# Fitting a minibinder to a Vibrio lipoprotein

The surface this binder covers is a patch of strands bordered by loops, where hydrophobic and aromatic side chains lie among serines and lysines. It belongs to a YjbF family lipoprotein from Vibrio, and the sequence here may be just one domain of that protein.

Target sequence: MTYNVHALFIAAFITFSTGCTQRFADTNETLKEAFWGFEDVNLNKETIEKIPYASSYFKINDGPQIFMVLAFVEKNPQSGKTQHKWLSSDKAMIVTEEGRVIRTYNLPEANLAGKLSTDNLIHFNTPQYHWTSLYDWQPEYQYNHQAKVTTESVATIQLNSVMWSQKVKIWQEYISFEKLDKTMQSTFWVDNNGNILKSAQWVIPGQLFIEQEILKPFKG

Starting minibinder, 68 residues: SKEEYYDILEERFDEHGVDIDDFSEDAVEDMKEVFIDIIEEENPDLSREEIEERADLNVHLFILKKAQ

Structure prediction before any mutation:
Amino acid sequence: MTYNVHALFIAAFITFSTGCTQRFADTNETLKEAFWGFEDVNLNKETIEKIPYASSYFKINDGPQIFMVLAFVEKNPQSGKTQHKWLSSDKAMIVTEEGRVIRTYNLPEANLAGKLSTDNLIHFNTPQYHWTSLYDWQPEYQYNHQAKVTTESVATIQLNSVMWSQKVKIWQEYISFEKLDKTMQSTFWVDNNGNILKSAQWVIPGQLFIEQEILKPFKG
Amino acid sequence: SKEEYYDILEERFDEHGVDIDDFSEDAVEDMKEVFIDIIEEENPDLSREEIEERADLNVHLFILKKAQ
């Protein structure tokens, strides 16, 4: 439970307003680049099983595969949905709701500052859905970029991981920013229960692409 | 430096009998108690909730480093 510390003014000296994620972001925004190294992280199944957290592999843009753990699970007061906050050893954080990236912190070149959708119902059980999303990103004060989103199912395959093997349905999302004259496409690999086991998401057009593979799911 | 920080942490864990190569839930909780003590010593004005949140974050980061 996160206590409200708004009784203290936090603009310059106090970094906390909603929880550990905000304090983490506020304290780490300033620093050095660094970081991913050159080599993919590949842990064997035994090591992944011993680590007592839900976990995923992530790839960011052309970077190497990195290992991230589910460090925090919090309710989003705006959407009412559960936020999953994935943390890397280099202190990057990727926040997902139902497998979709909605915010990032401390990535080296660009960060999604927020994503809000007009409809909360995303259905992987009919051929097409349409909704509108509003994107904010950094750098350069990129606010209120409206996108129209359309989804479709494209295939069913067997998907294998070091940890599991499952049949999944592949869904494509087509994202159009009319005012920017830009489009982008995301892919989701979805199991029979509607859980996203793998994703490849354009998060900021031309600037941020994030791939995720669940290793150990959250057991809630 | 980061190296000096982690060396100091490992000494504190050793002093408290914490096995830093053990990833069990009990070992993780023992690590958290060490971080709580360190954070309290360094930040006596923080609320207990803030101390525990920082301790959780530091445990996650330590384990991420050890696993790789």
């Amino acid at each position: 439970m996160t206590y409200n510390v708004h009784a203290l003014f936090i603009a310059a000296f106090i970094t906390f307003s909603t929880g550990c994620t905000q304090r983490f972001a506020d304290t780490n925004e300033t620093l050095k680049e660094a970081f991913w190294g050159f080599e993919d992280v590949n842990l064997n199944k035994e090591t992944i099983e011993k680590i007592p957290y839900a976990s995923s592999y992530f790839k960011i843009n052309d970077g190497p595969q990195i290992f991230m753990v589910l460090a925090f699970v919090e309710k989003n007061p705006q959407s009412g949905k559960t936020q999953h906050k994935w943390l890397s050893s280099d202190k990057a954080m990727i926040v997902t709701e139902e497998g979709r990236v909605i915010r990032t912190y401390n990535l080296p070149e660009a960060n999604l500052a927020g994503k809000l959708s007009t409809d909360n119902l995303i259905h992987f059980n009919t051929p097409q859905y349409h909704w509108t999303s509003l994107y904010d990103w950094q750098p350069e004060y990129q606010y209120n970029h409206q996108a129209k989103v359309t989804t479709e199912s494209v295939a069913t395959i067997q998907l294998n991981s070091v940890m599991w093997s499952q049949k999944v349905k592949i869904w494509q999302e087509y994202i159009s920013f009319e005012k920017l004259d830009k489009t982008m496409q995301s892919t989701f690999w979805v199991d029979n229960n509607g859980n996203i086991l793998k994703s490849a998401q354009w998060v900021i057009p031309g600037q941020l692409f994030i791939e995720q593979e669940i290793l150990k799911p959250f057991k809630g | 430096s980061k190296e000096e920080y982690y060396d100091i942490l490992e000494e504190r864990f050793d002093e408290h009998g914490v096995d830093i190569d053990d990833f069990s839930e009990d070992a993780v909780e023992d690590m958290k108690e060490v971080f709580i003590d360190i954070i309290e010593e360094e930040n006596p004005d923080l609320s207990r909730e803030e101390i525990e949140e920082r301790a959780d974050l530091n445990v996650h980061l330590f384990i991420l480093k050890k696993a790789q």

The structures and binding changes that follow all come from computer prediction, with nothing measured at the bench.

At the start, the binder's third helix lies across the patch. Its L57 and L61 touch target L87, with L61 also reaching K91. Binder H60 and I63 meet target Y53, L64 sits among target F67, V69, L87, S88 and S89, and the terminal Q68 touches target V41. From a binder loop, F23 rests against target K50 and I51.

Each variant is made from the best design so far, the incumbent, and compared with it.

## 1. What does H60A do?

It brings a large predicted gain and becomes the incumbent. The histidine, in helix 3, lies against target Y53 and A71, hydrogen bonding to Y53 and to the backbone of A71. Alanine keeps only the packing against Y53, while the binder shifts and its I63 reaches target P52. A smaller side chain may let the helix settle in a way that outweighs the lost hydrogen bonds.

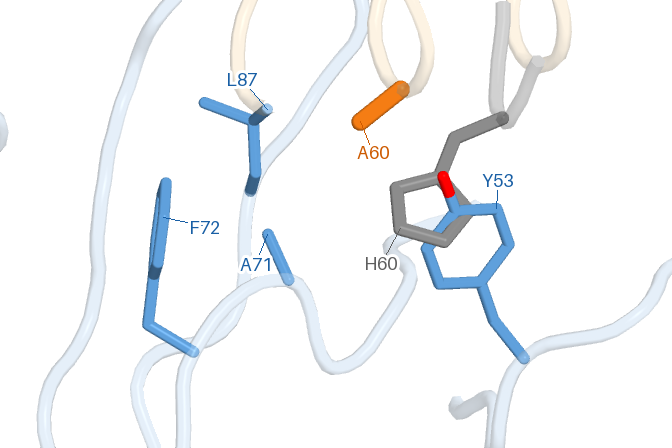
H60A, with the old side chain in gray, the new one in orange, and target Y53, A71, F72 and L87 in blue. Throughout, dashed lines are the polar contacts of just the one model drawn; some don't hold up in repeat predictions, and the text doesn't count them.

## 2. How do Y5Q and E49Y fare together?

Predicted binding is essentially unchanged, so the incumbent stays. Neither position 5 in helix 1 nor position 49 in helix 3 has a steady target contact before or after. The binder moves, and its F23 and I63 leave target P52 at no evident cost.

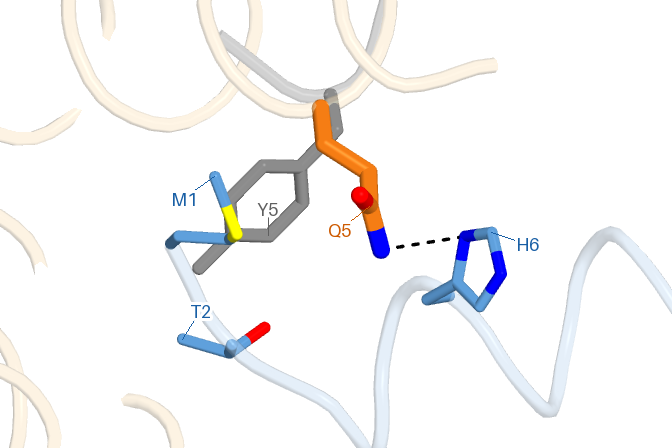
Y5Q with target M1, T2 and H6, the old binder laid onto the new pose.

## 3. What happens with Y5I and F23L?

The pair causes a large predicted loss and is dropped. In the incumbent, F23 touches target K50 and P52, while Y5 has no lasting contact. The variant cannot be placed reliably on the target, so there are no new contacts to explain the loss, and this result alone cannot single out either edit.

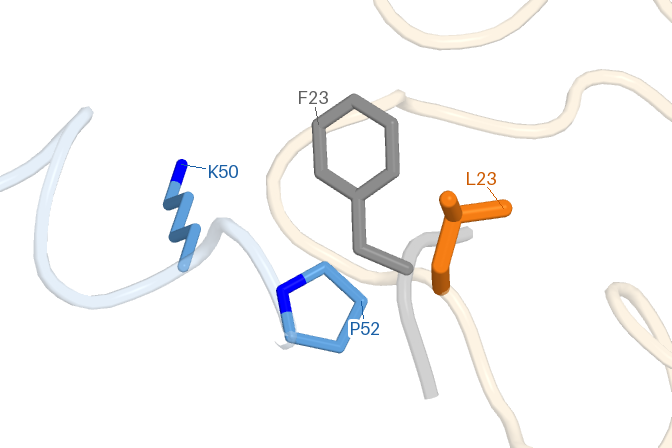
F23L with target K50 and P52, the variant laid onto the earlier design's pose.

## 4. What comes of D37E with A60H?

Predicted binding is sharply reduced, and the incumbent stands. Position 37, in helix 2, stays off the interface. The restored histidine recovers its hydrogen bonds to target Y53 and the A71 backbone, and also touches F72. Because this reverses the first variant, histidine is the likely cause: a side chain can make more contacts and still fit less well.

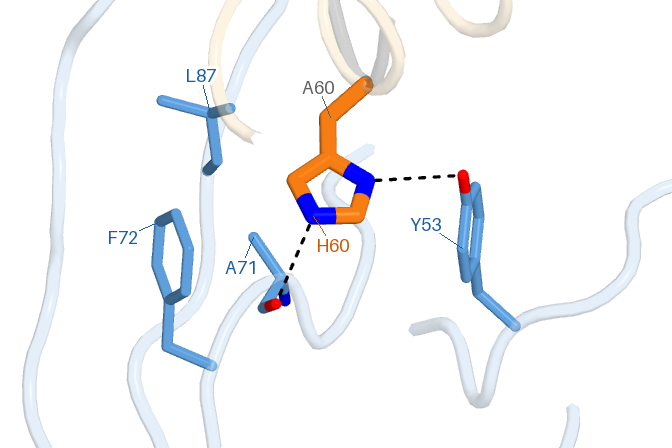
A60H beside target Y53, A71, F72 and L87.

## 5. What about F23L with E49D?

Predicted binding holds level, and neither edit is kept. Leucine retains the binder loop's contacts with target K50 and P52 and adds I51, although binder I63 loses P52. Position 49 still has no steady partner. An aromatic ring therefore seems dispensable at 23, which points to Y5I, or the combination, as the trouble in variant 3.

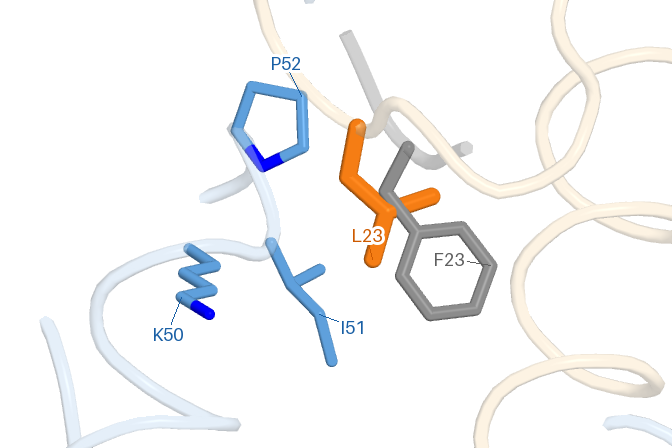
F23L against target K50, I51 and P52.

## 6. Does V28I change the picture?

There is no real predicted change, and the incumbent remains. The valine in helix 2 only grazes target P52, whereas the larger isoleucine rests against it. Binder I63 meanwhile loses its own contact with that proline, so one hydrophobic contact may simply replace another.

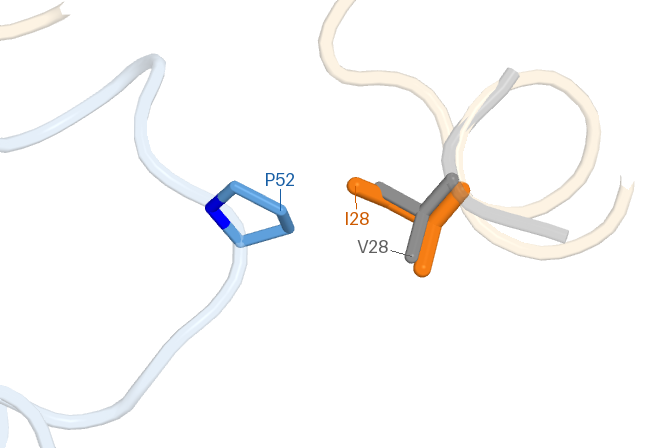
V28I next to target P52.

## 7. How does L61Q fare?

It gives a predicted loss and is set aside. This helix 3 leucine touches target L87, S89 and K91. Glutamine keeps the latter two and hydrogen bonds to the S89 backbone, but gives up L87, and binder F23 and I63 slip off target P52. The new polar bond apparently does not repay the lost hydrophobic packing.

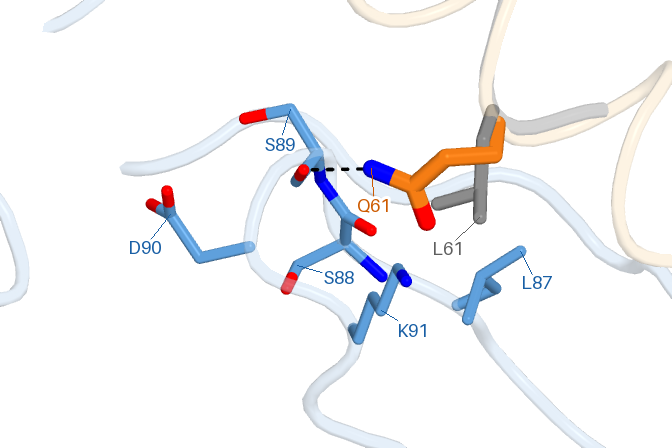
L61Q with target L87, S88, S89, D90 and K91.

## 8. What is the effect of N43H?

Predicted binding stays about the same, so the edit is not carried forward. The pose shifts, but neither asparagine nor histidine at this binder loop position engages the target consistently.

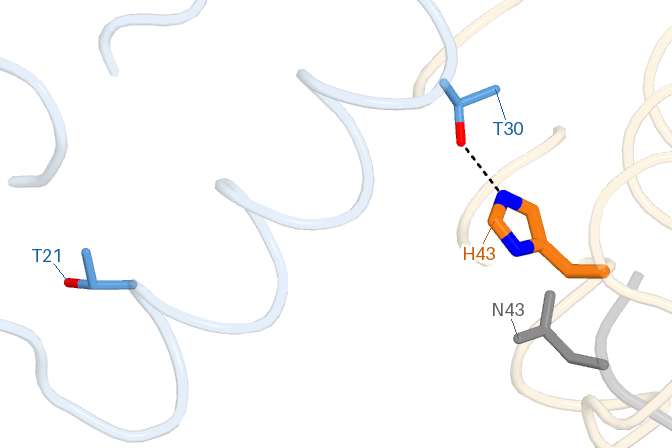
N43H with target T21 and T30.

## 9. Where do D30L and D37E lead?

Predicted binding is improved, and both edits join H60A in a new incumbent. Neither helix 2 position has a steady target contact before or after, so the effect looks indirect. As the pose shifts, the backbone of binder A60 gains a hydrogen bond to target Y53. Binder Q68 also leaves target V41, and binder K2 approaches the like charge of target K91.

The hydrogen bond may help, and leucine and glutamate both generally suit a helix better than aspartate. Still, the contacts do not settle the cause, and neither edit can take the credit alone.

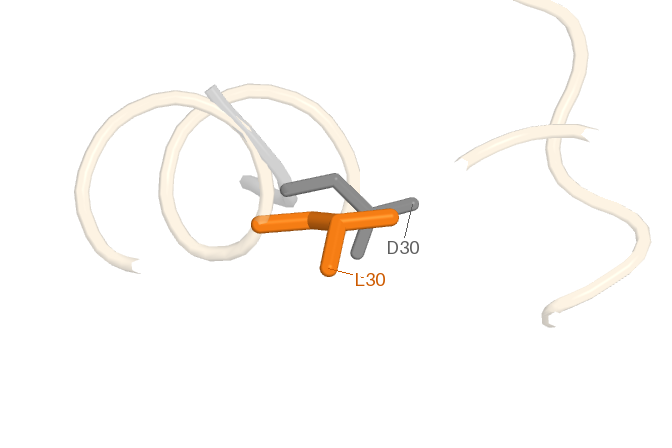
D30L, with no target residue close enough to be drawn.

## 10. What do L57V and L64F do together?

They produce a large predicted loss and are discarded. Both leucines face the target's strands from helix 3: L57 touches F72 and L87, and L64 nestles among F67, V69, L87, S88 and S89. No dependable binding arrangement emerges for the variant. Valine may be too short at 57, or phenylalanine too bulky at 64, but the effects cannot be separated.

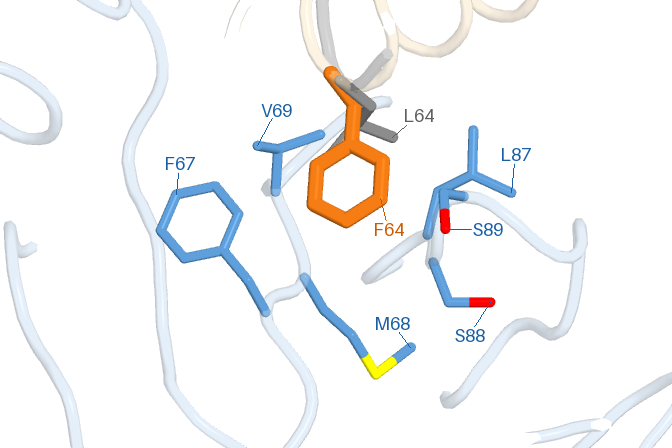
L64F among target F67, M68, V69, L87, S88 and S89.

## 11. What happens with L61T?

Predicted binding is reduced, so leucine stays. Threonine keeps the contact with target K91 but loses L87. New contacts elsewhere, from binder E53 to target F72 and binder L64 to target M68, do not make up the difference. Both polar replacements at 61 lose L87 and fare worse, suggesting that this leucine-to-leucine contact matters.

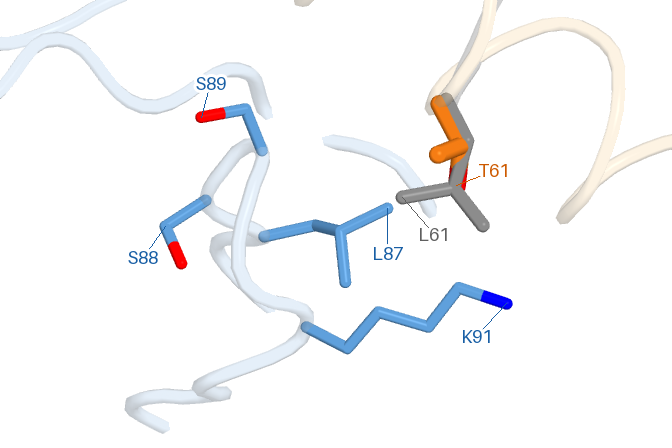
L61T beside target L87, S88, S89 and K91.

## 12. How do R54Y and L64V turn out?

The result is a predicted loss, and neither is kept. In helix 3, tyrosine at 54 reaches target R23, where arginine had no steady contact. Valine at 64 keeps most of leucine's neighbors but misses target L87. Binder Q68 gains a contact with target V41 and a hydrogen bond to S89. An underfilled site at 64 is a plausible cause, though R54Y could contribute.

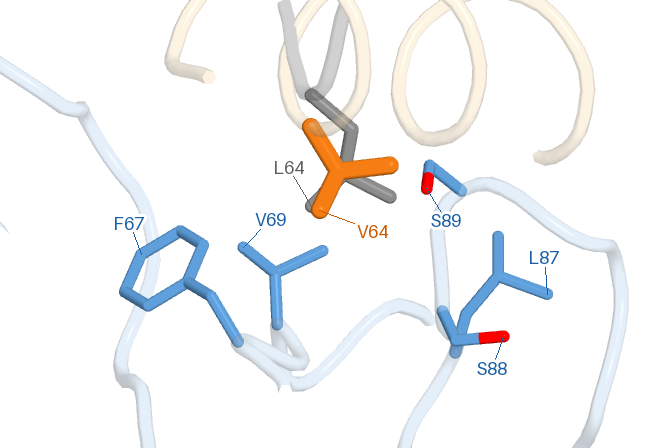
L64V among target F67, V69, L87, S88 and S89.

## 13. Does E53L make a difference?

Predicted binding is about unchanged, leaving the incumbent in place. Binder E53, in helix 3, sits near the like charge of target E74. Leucine removes that pairing but only brushes target F72, while the backbone of binder D21 gains a hydrogen bond to target K50. The repulsion may cost little to begin with.

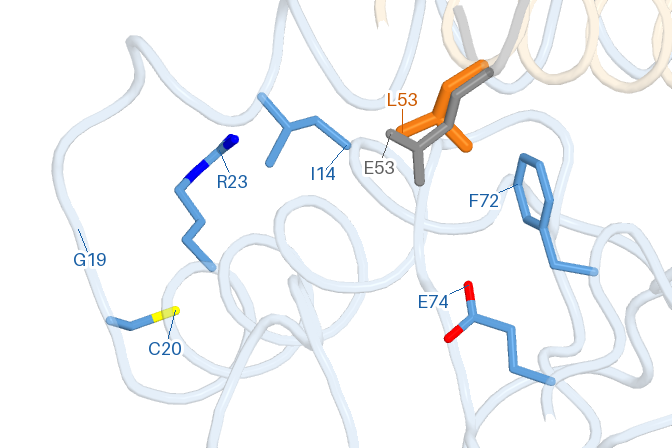
E53L with target I14, G19, C20, R23, F72 and E74.

## 14. What does A60E bring?

A large predicted loss follows, and alanine is retained. Glutamate touches target Y53 and A71, but the backbone hydrogen bond to Y53 disappears. Binder F23 also loses target P52, and binder D56 loses target F72. Like histidine, glutamate probably takes too much room here, and partly burying its charge may add a penalty.

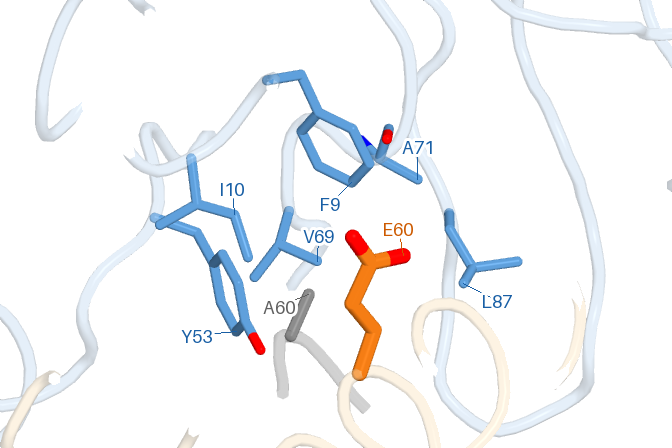
A60E with target F9, I10, Y53, V69, A71 and L87.

## 15. What comes of D56N with L57P?

Predicted binding is greatly reduced, and the incumbent holds. Binder D56 rests against target F72, whereas asparagine only skims Y53. Proline at 57 keeps target F72 but loses L87. Proline also lacks the backbone hydrogen that a helix uses for bonding, so it may distort helix 3, although its effect is not isolated here.

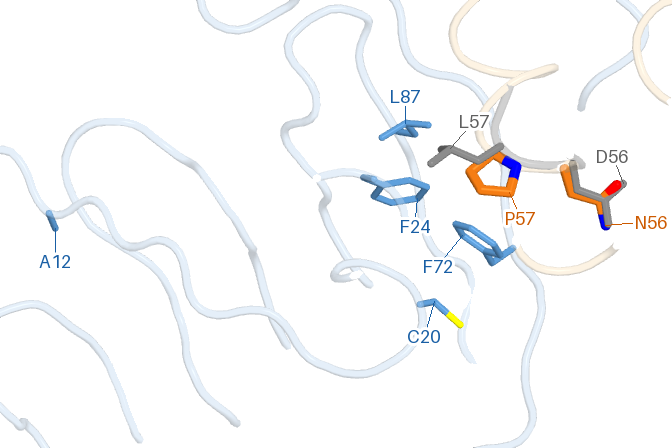
L57P and D56N with target A12, C20, F24, F72 and L87.

## 16. How does L64P fare?

This edit gives a large predicted loss and is rejected. Leucine's place among target F67, V69, L87, S88 and S89 gives way to a complex too uncertain to read. Proline probably both leaves that hydrophobic site underfilled and disturbs the end of helix 3.

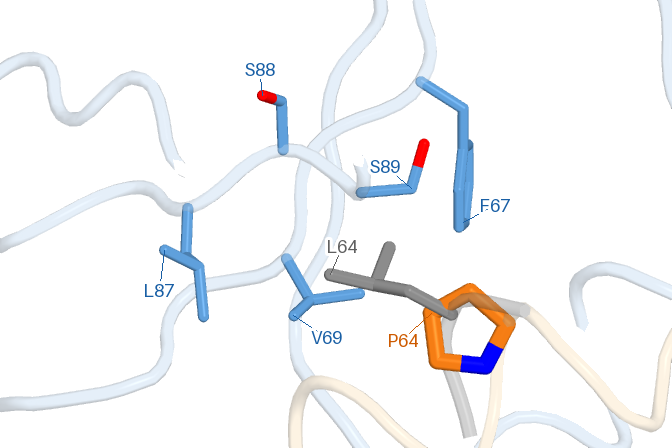
L64P with target F67, V69, L87, S88 and S89, the variant laid onto the earlier design's pose.

## 17. What about I63N with L64I?

Together they reduce predicted binding, so neither goes forward. Asparagine at 63 keeps target Y53 but loses P52, and isoleucine at 64 loses target F67. Isoleucine matches leucine in size but branches closer to the backbone, so shape may matter here. Earlier variants lose the contact between 63 and P52 without harm, which hints at position 64, though a polar residue at 63 could carry its own cost.

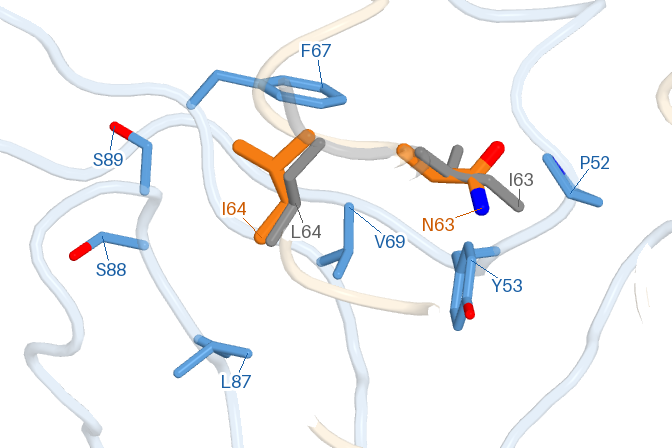
L64I and I63N with target P52, Y53, F67, V69, L87, S88 and S89.

## 18. What do A60S and I63M do together?

Predicted binding falls steeply, and the incumbent is kept. Binder A60 and I63 both lie against target Y53, with I63 also touching P52. After the edits, the binder's placement is too doubtful to supply contacts. Serine's hydroxyl may be unwelcome in a tight spot, or the longer, flexible methionine may fit poorly.

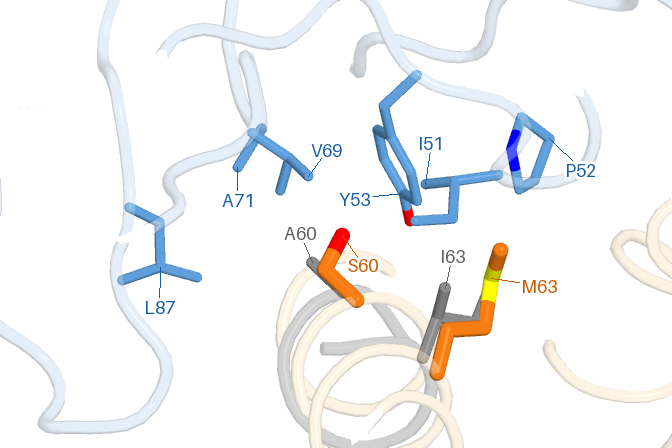
A60S and I63M with target I51, P52, Y53, V69, A71 and L87, the variant laid onto the earlier design's pose.

## The resulting design

The best design is variant 9, carrying D30L, D37E and H60A. Its predicted binding is far better than the starting design's, and its interface is modelled with confidence.

Final sequence: SKEEYYDILEERFDEHGVDIDDFSEDAVELMKEVFIEIIEEENPDLSREEIEERADLNVALFILKKAQ

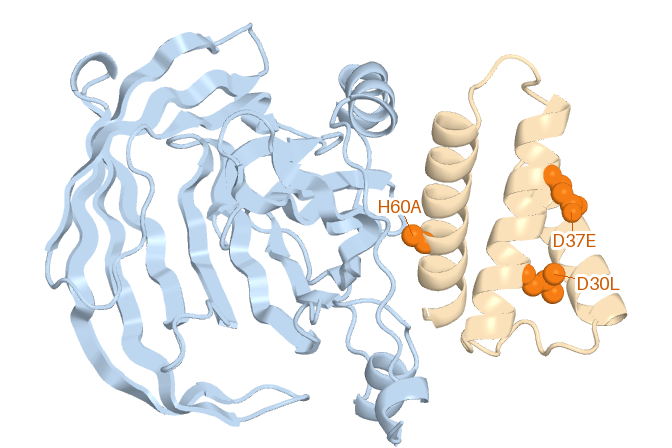
The whole final complex, with the target in pale blue, the binder in pale orange, and the side chains changed by D30L, D37E and H60A as orange spheres.

## What this target wants from a binder

The predictions favor a helix that lays a hydrophobic face across the target's strands, with alanine at binder position 60 against target Y53. Histidine and glutamate do much worse there, even though they reach more of the target.

They also favor leucines at binder 57, 61 and 64, gathered around target L87. The evidence is cleanest at 61, where each polar replacement loses on its own. Every variant altering 57 or 64 loses too, although only L64P is tested alone. Isoleucine at 63, against target P52 and Y53, is worth keeping on the weaker evidence of paired edits. At binder 23, either phenylalanine or leucine can cover the target loop from K50 to P52.

Away from the interface, D30L and D37E help as a pair, while adding a peripheral contact or removing the charge pairing at binder 53 brings no predicted benefit. Above all, the predictions argue against bulk or charge at 60, polar side chains at 61, and proline in the binding helix.